The target is the bacterial CRISPR-associated endoribonuclease Cas2.

Target sequence: MRRRWNNIIVSYDIHDSKRLQKVGKVMKDYGERVLYSVFECRLSSAEFARMKDRIDEVIDHMEDSVRFYFVCDKCVKNVLVSGQGSGFLEESNVIIA

Starting minibinder sequence: SLIAAIKKFEDDMDALALKLMKQGLSDDQVMRKVIAEGLRVEKEMQAEFGLTSAKKQAELHFIIQGAFNMTRGMVEDLSNQ

This is the structural model for those sequences.
């Protein structure tokens, strides 16, 4: 009924393997990995701020890049996937066995 | 802390919106008043937390826009019932 989150896509390019692993560990607390360096999140603004703080503590601000995309509710429904995966934070469908 | 203040901001905007809806204001009137009050509070947060650079201020503003979006969603959902 009442919405308590924003839809957020996080995409990153980290230039050190140890920092890359640390960023991935932070992101697992906040969202679902959809590509090697791309996560989809539903976060309140306070949760986003905490996630961003944790990311900023880990990355090298001279070498690394992180992008945060706010995606409106109507837009998030229009995700098309080629290959493996499902739409924005959809529950996985049962894989045909 | 700034994160605690953001959490309070979210809750305060929702509470203000609910109060204004009970007074019979339209969704548009509610959100105009919420945004006006929220932008005032944003300035206070900038001063309280020493956010003096344009970059830091823009980061807070981005976060605050997210809070307005959450409140707008609530107002729209409740109006459609």
């Amino acid at each position: 009924m009442r919405r308590r989150w924003n839809n957020i896509i996080v995409s990153y390019d980290i230039h050190d393997s140890k920092r890359l692993q640390k960023v991935g560990k932070v992101m697992k607390d906040y969202g679902e990995r959809v590509l090697y360096s791309v996560f989809e999140c539903r976060l309140s603004s306070a949760e986003f701020a905490r996630m961003k703080d944790r990311i900023d503590e880990v990355i090298d601000h001279m070498e690394d890049s992180v992008r945060f995309y706010f995606v409106c509710d109507k837009c998030v429904k229009n995700v098309l996937v080629s290959g493996q995966g499902s739409g924005f934070l959809e529950e996985s469908n049962v894989i045909i066995a | 802390s700034l994160i605690a203040a953001i959490k309070k901001f979210e809750d305060d905007m929702d509470a203000l919106a609910l109060k204004l809806m009970k007074q019979g204001l339209s969704d548009d009137q509610v959100m105009r008043k919420v945004i006006a009050e929220g932008l005032r509070v944003e300035k206070e947060m900038q001063a309280e937390f020493g956010l003096t650079s344009a970059k830091k201020q823009a980061e807070l503003h981005f976060i605050i826009q997210g809070a307005f979006n959450m409140t707008r969603g609530m107002v729209e959902d409740l109006s459609n019932q």

All structures and binding changes described here were computed by a model, not measured.

The first design carried M70->E, in the binder's third helix, where the methionine had rested against target residues R4, W5, N6 and S44. Scored against Cas2, the variant showed a large loss in predicted affinity, and the starting sequence remained the incumbent. The model could not place the mutant with confidence. Although glutamate might seem a good partner for the target's R4, this position was probably too enclosed to accept a charge.

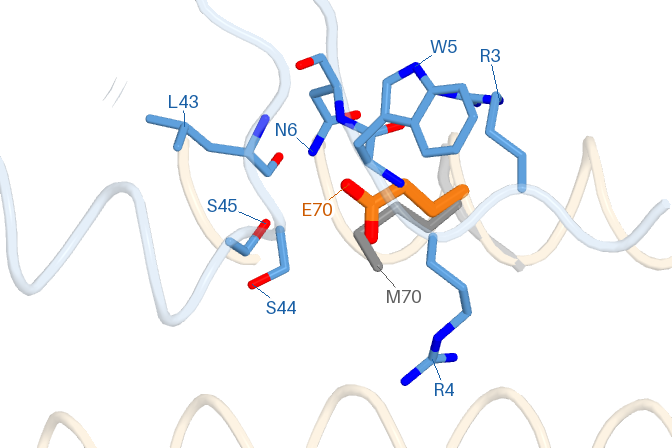
M70->E laid onto the earlier pose, with the old side chain in gray, the new one in orange and target residues, including R4, W5, N6 and S44, in blue. The close-ups each come from a single predicted structure, whose polar contacts are dashed; only those that persist from model to model count as bonds in the text.

D14->E lengthened an acid in the binder's first helix that had leaned on target R2 and formed salt bridges with both R2 and R4. Given this mutation, the model expected essentially unaltered binding, so the incumbent stayed. The glutamate only grazed target M1. Losing the salt bridges at so little cost suggested that they contributed little in this setting.

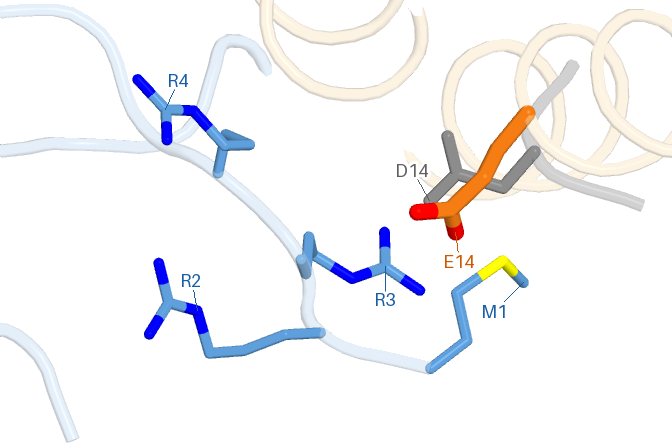
D14->E beside target residues M1, R2, R3 and R4.

The next design combined I6->T and M74->Y. Binder I6, in the first helix, had sat against target S45 and A46, while M74, in the third, had touched target R2. Predicted binding after the two mutations was far weaker, and neither was kept. No reliable complex emerged. Either a more polar residue at position 6 or a bulky ring at position 74 could have been responsible.

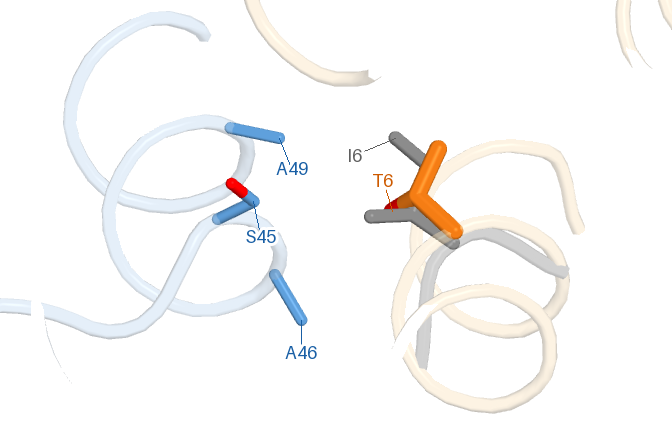
I6->T laid onto the earlier pose, near target S45, A46 and A49.

G66->R put a long, charged side chain on the binder's third helix, where the glycine backbone had hydrogen-bonded to target N6. The calculations indicated that this strongly disfavored complex formation, and it was discarded. The binder no longer had a well-defined placement. Glycine lets a helix approach its partner closely, and there was probably no room for arginine.

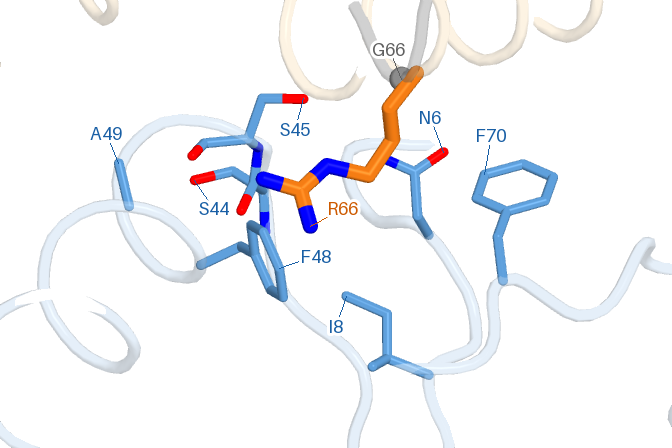
G66->R superimposed on the earlier pose, among target N6, S45, F48 and F70.

M74->E replaced the binder methionine that had lain against target R2. In the prediction, this mutant looked like a wash, and the incumbent was retained. The glutamate contacted target R3 and R4 and hydrogen-bonded to the R4 backbone. Meanwhile, binder F62 lost contact with target F48, and binder G66 and N69 lost their hydrogen bonds to target N6. The local gains may have been canceled by these losses farther along the helix.

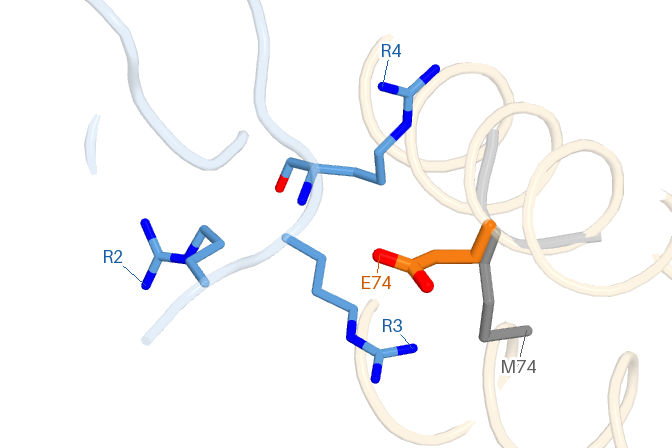
M74->E with target residues R2, R3 and R4.

I6->F enlarged the binder side chain that met target S45 and A46. As a variant of the incumbent, it was predicted to be a much weaker binder and was dropped. The model found no convincing bound arrangement. Both residues are hydrophobic, so shape was the likelier problem: a rigid ring may not have fitted against the start of the target's helix.

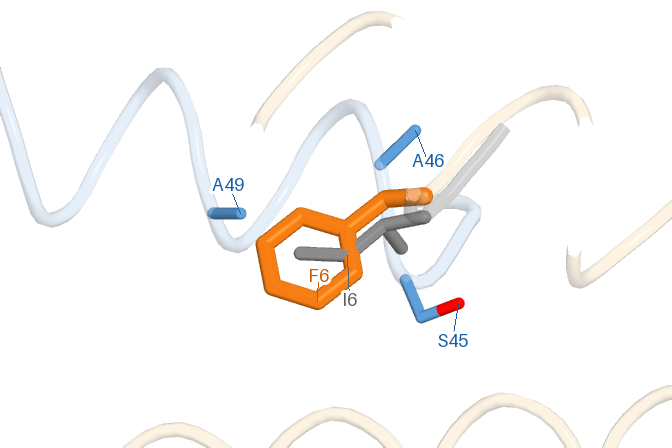
I6->F facing target S45, A46 and A49.

K7->E reversed the charge of a lysine in the binder's first helix that had stood close to the similarly positive target R4. Evaluated against Cas2, the variant showed a gain in predicted affinity and became the incumbent. The glutamate only brushed target A46. Binder I3 also gained contact with A46, while binder N69 lost its hydrogen bond to target N6. With no new salt bridge, the likely benefit was relief of repulsion, a reminder that a mutation can help without making a strong contact itself.

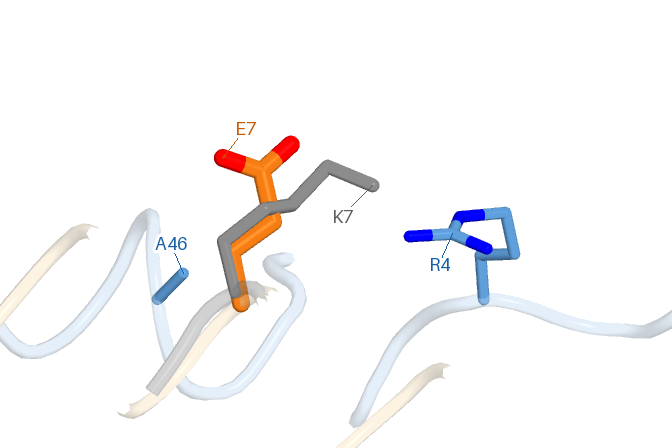
K7->E near target R4 and A46.

E10->R reversed a charge one turn along the same helix. The binder glutamate had rested on target S45 and hydrogen-bonded to the backbone of S45 and A46. With arginine there, the model expected greatly diminished binding, and the mutation was rejected. No dependable pose was found. Exposed backbone NH groups at the start of a helix suit a carboxylate, whereas arginine cannot accept their hydrogen bonds and would probably also repel target R4.

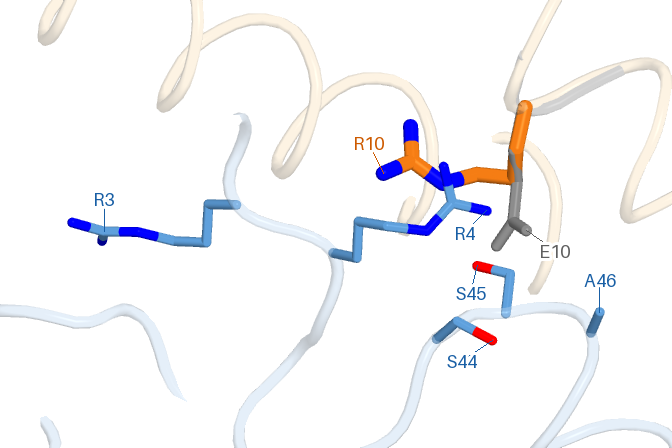
E10->R laid onto the earlier pose, beside target R4, S45 and A46.

G73->R added a side chain in the binder's third helix, at a position with no consistent target contact. Computed binding after this mutation was stronger, and the design became the incumbent, with K7->E carried along. The arginine hydrogen-bonded to the backbone of target R3 and W5, lay against R3 and formed a salt bridge with target D73. Binder D14 also regained a salt bridge with target R4. These additions apparently outweighed the cost of bringing a positive charge near target R3.

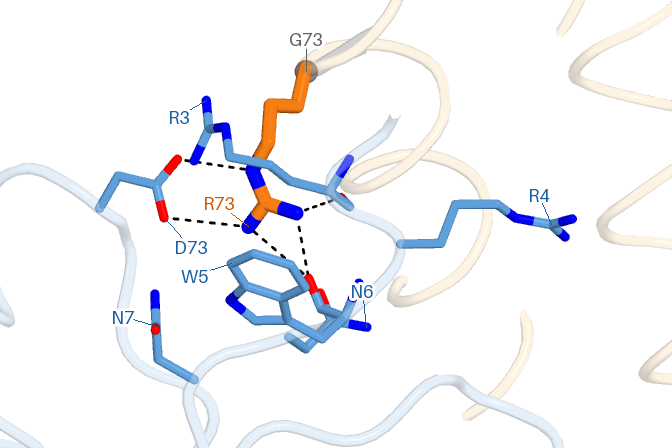
G73->R with target residues including R3, W5 and D73.

D11->R replaced an aspartate in the binder's first helix that had formed a salt bridge with target R4. According to the calculations, this disfavored complex formation, so the aspartate stayed. The new arginine made only marginal contact with R4. Exchanging an attractive pair for like charges was the probable cause, consistent with this face of the first helix preferring acids.

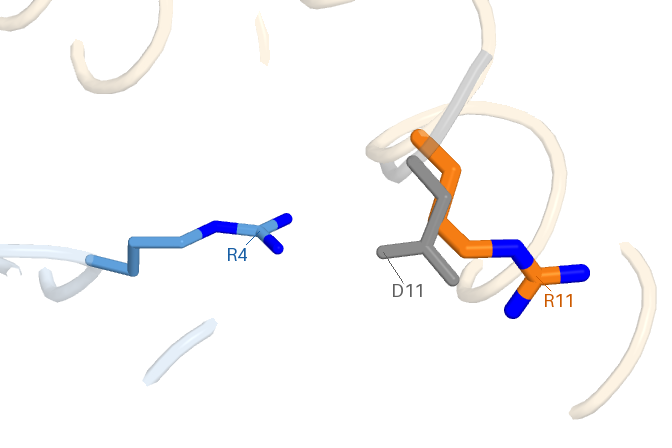
D11->R next to target R4.

Another design paired D14->E with M70->Q. In the incumbent, binder D14 had formed salt bridges with target R2 and R4, and binder M70 had nestled against target R4, W5 and S44. The double mutant looked like an improvement in the model, and both mutations were carried forward.

Binder E14 kept the bridge to R4. Binder Q70 still touched R4 and S44, and added hydrogen bonds to target N6 and the S45 backbone. Binder N69 gained a hydrogen bond to N6 and contact with target F70, binder E10 shifted its packing from S45 to R4, and binder R73 lost both its hydrogen bond and its like-charge encounter with target R3. A neutral amide may have satisfied polar groups at position 70 without burying a charge. D14->E had been neutral earlier, which pointed toward the glutamine, but M70->Q was not tested alone.

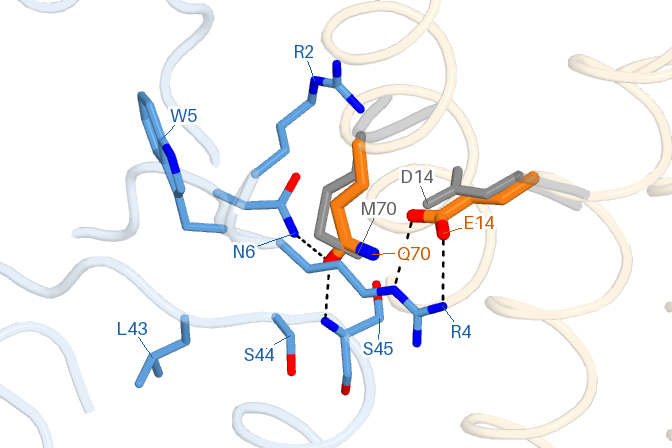
M70->Q and D14->E with target residues including R2, R4, N6, S44 and S45.

R73->G removed the binder arginine, which by then lay against target W5, hydrogen-bonded to its backbone and paired with target D73. Relative to the incumbent, this was a far weaker predicted binder, and the arginine was kept. Glycine scarcely reached target R3. Binder Q70 gained a hydrogen bond to target S45, but binder E10 and N69 lost their packing against target R4 and F70, respectively. The reversal supported the idea that the arginine anchored this end of the helix.

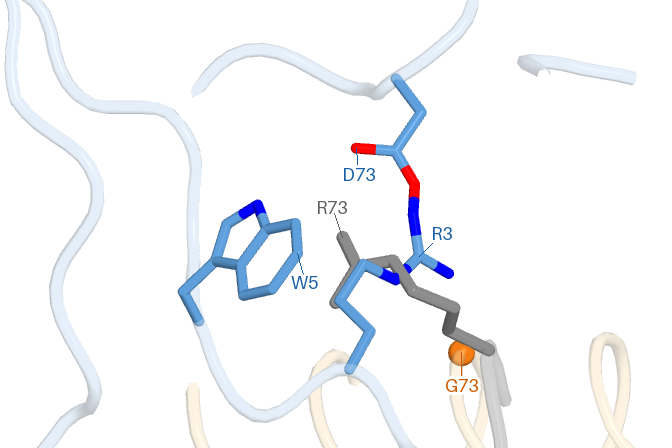
R73->G near target R3, W5 and D73.

E10->L substituted a hydrophobic residue for the binder glutamate that touched target R4, formed a salt bridge with it and hydrogen-bonded to the target backbone at S45 and A46. The variant registered a large loss in computed affinity and was set aside. Leucine still touched R4 but made none of the polar interactions. Binder R73 renewed its contacts with target R3, and binder Q70 lost contact with target S44. Packing alone seemed a poor substitute for the carboxylate.

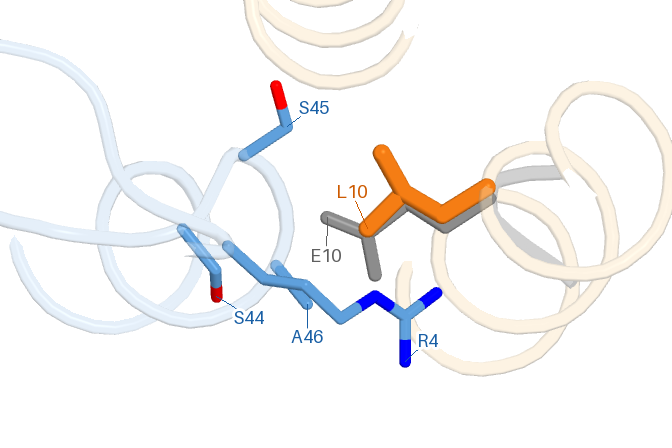
E10->L beside target R4, S44, S45 and A46.

E10->N offered a shorter, neutral polar group in place of the same glutamate, the partner of target R4, S45 and A46. The model expected sharply diminished binding from this design, and the incumbent stood. The complex could not be modelled confidently. Asparagine can accept hydrogen bonds, so the result suggested that the site also needed glutamate's reach, its charge or both.

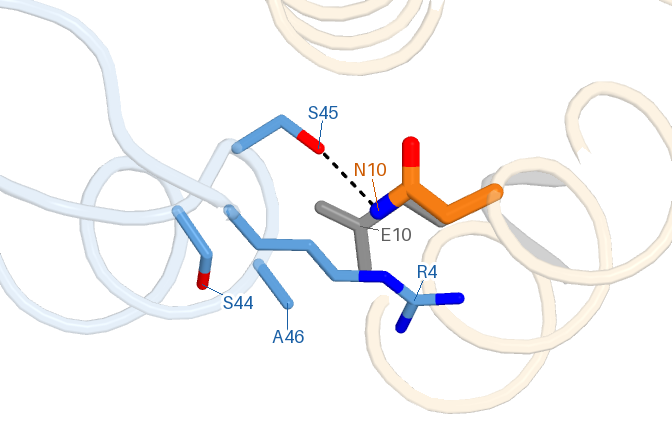
E10->N with target R4, S44, S45 and A46.

I6->V trimmed one carbon from the binder isoleucine resting on target S45 and A46. Predicted binding afterward was about the same, and isoleucine was retained. Valine preserved both contacts. Set beside the phenylalanine result, this suggested that a compact, branched hydrophobic residue was sufficient, with more tolerance for slight shrinkage than for added bulk.

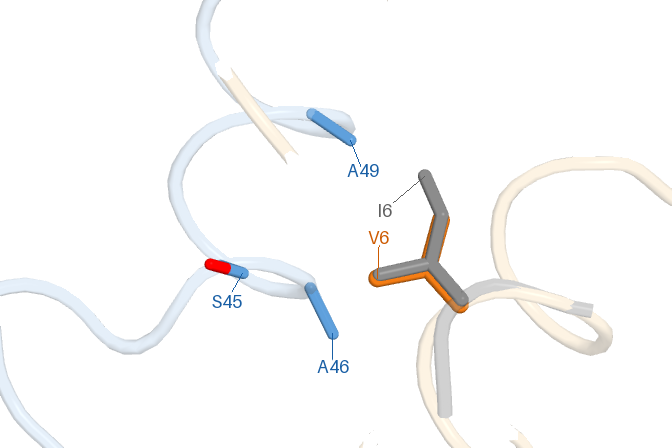
I6->V against target S45, A46 and A49.

E10->W and Q70->F together introduced aromatic rings into both contacting helices. Binder E10 had engaged target R4 and the S45 and A46 backbone, while binder Q70 had touched target R4 and S44 and hydrogen-bonded to N6 and the S45 backbone. The calculations indicated that the pair heavily disfavored association, and it was not adopted. No credible pose remained. Crowding and lost hydrogen bonds were plausible causes, though the effects of the two mutations could not be separated.

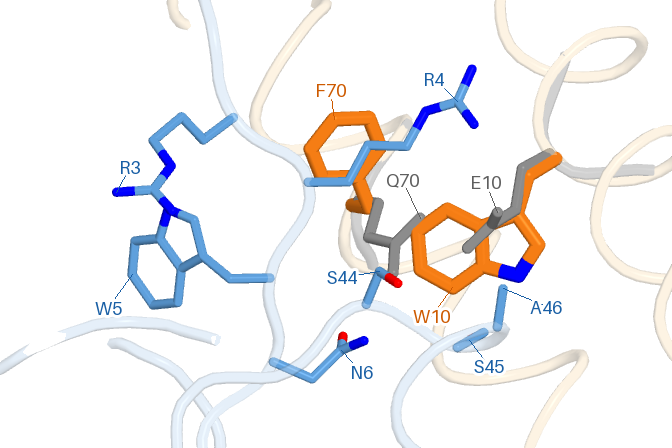
Q70->F and E10->W laid onto the earlier pose, around target R4, N6, S44, S45 and A46.

R73->Y exchanged the binder arginine that engaged target W5 and D73 for an uncharged aromatic residue. This mutant looked like a step backward in predicted binding, so the incumbent held. Tyrosine lay against target R3 and D73 but made neither the salt bridge nor the backbone hydrogen bond, and binder N69 lost its contacts with target N6 and F70. The ring's packing may explain why it cost less than glycine had.

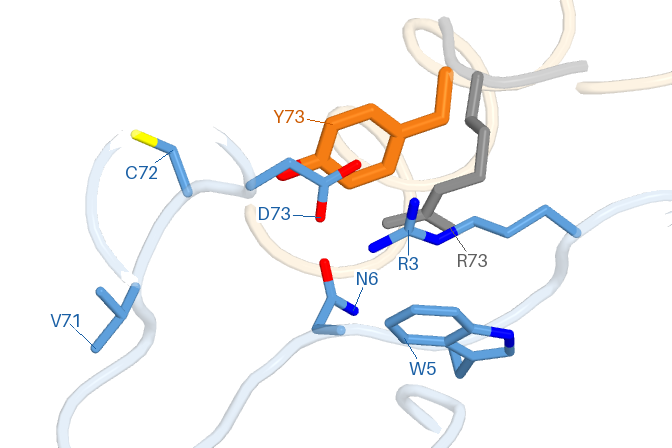
R73->Y among target residues including R3, W5, N6 and D73.

Q70->M and R73->G restored two of the binder's starting residues. The glutamine had hydrogen-bonded to target N6 and S45, and the arginine had held target W5 and D73. Compared with the incumbent, the design was a weaker binder in the model and was not kept. Methionine contacted target R4, W5, S44 and S45 without hydrogen bonds, and glycine made no lasting contact. Binder E10 lost its salt bridge to R4, and binder N69 lost contact with target F70. The penalty was smaller than for R73->G alone, which the contacts did not explain. The value of glutamine may have depended on having the arginine nearby.

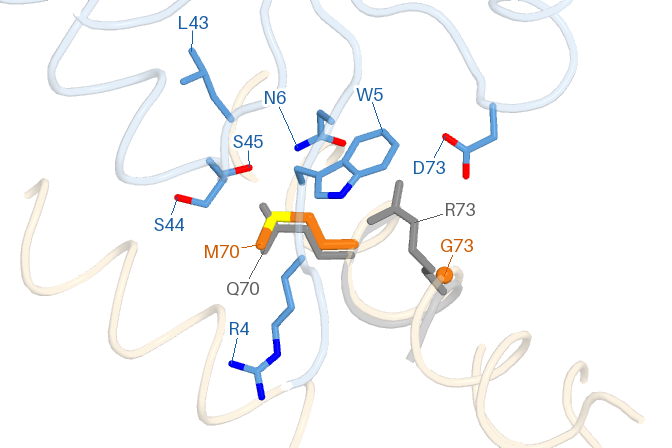
Q70->M and R73->G with target residues including R4, W5, N6, S45 and D73.

Q70->R placed a longer, positive side chain where the binder glutamine had fitted against target R4 and S44 and bonded to N6 and the S45 backbone. Scored against Cas2, it gave a large loss in predicted affinity and was rejected. The model could not settle on a bound structure. Both glutamate and arginine had now fared badly here, suggesting a snug site intolerant of either charge.

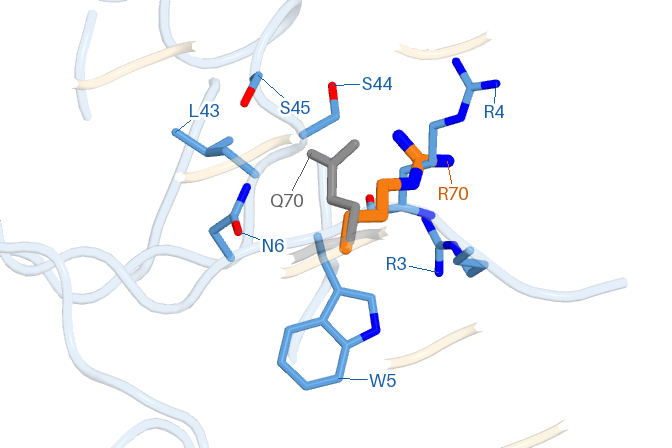
Q70->R superimposed on the earlier pose, among target R4, W5, N6, S44 and S45.

The best design overall carried K7->E, D14->E, M70->Q and G73->R. It had a confidently modelled interface and was predicted to bind far better than the starting minibinder.

Final sequence: SLIAAIEKFEDDMEALALKLMKQGLSDDQVMRKVIAEGLRVEKEMQAEFGLTSAKKQAELHFIIQGAFNQTRRMVEDLSNQ

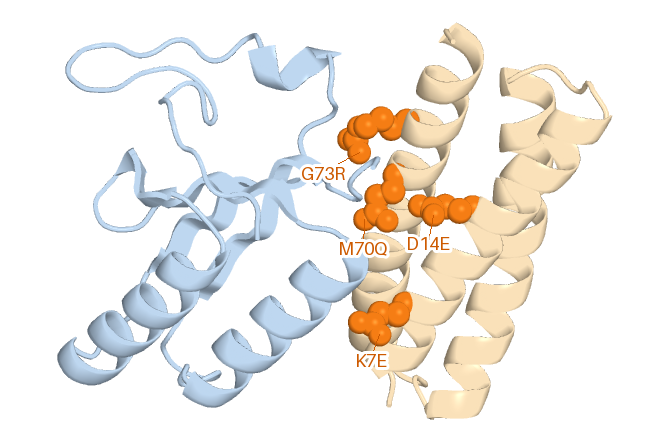
The whole final complex, with the target in pale blue, the binder in pale orange and the side chains that differ from the start as orange spheres.

Taken together, the predictions favored an acidic face on the binder's first helix, opposite target R4. Binder E10 was central, reaching both R4 and the target backbone at S45 and A46, and no tested replacement was tolerated. Acids did better than bases at binder positions 7 and 11, either acid served at 14, and position 6 suited isoleucine or valine.

On the binder's third helix, the predictions favored keeping glycine at 66, an uncharged, flexible residue at 70, and arginine at 73 to reach the target's W5 backbone and D73. Glutamine filled position 70 in the best combination. Binder I3, F62 and I63 supplied packing around target F48, A49 and F70, and binder E59 paired with target K52, although none of these was mutated. The changes the model disfavored were positive charge on the first helix near target R4, bulk at binder positions 6 and 66, either charge at 70, and any trade of the polar interactions at 10 or 73 for packing alone.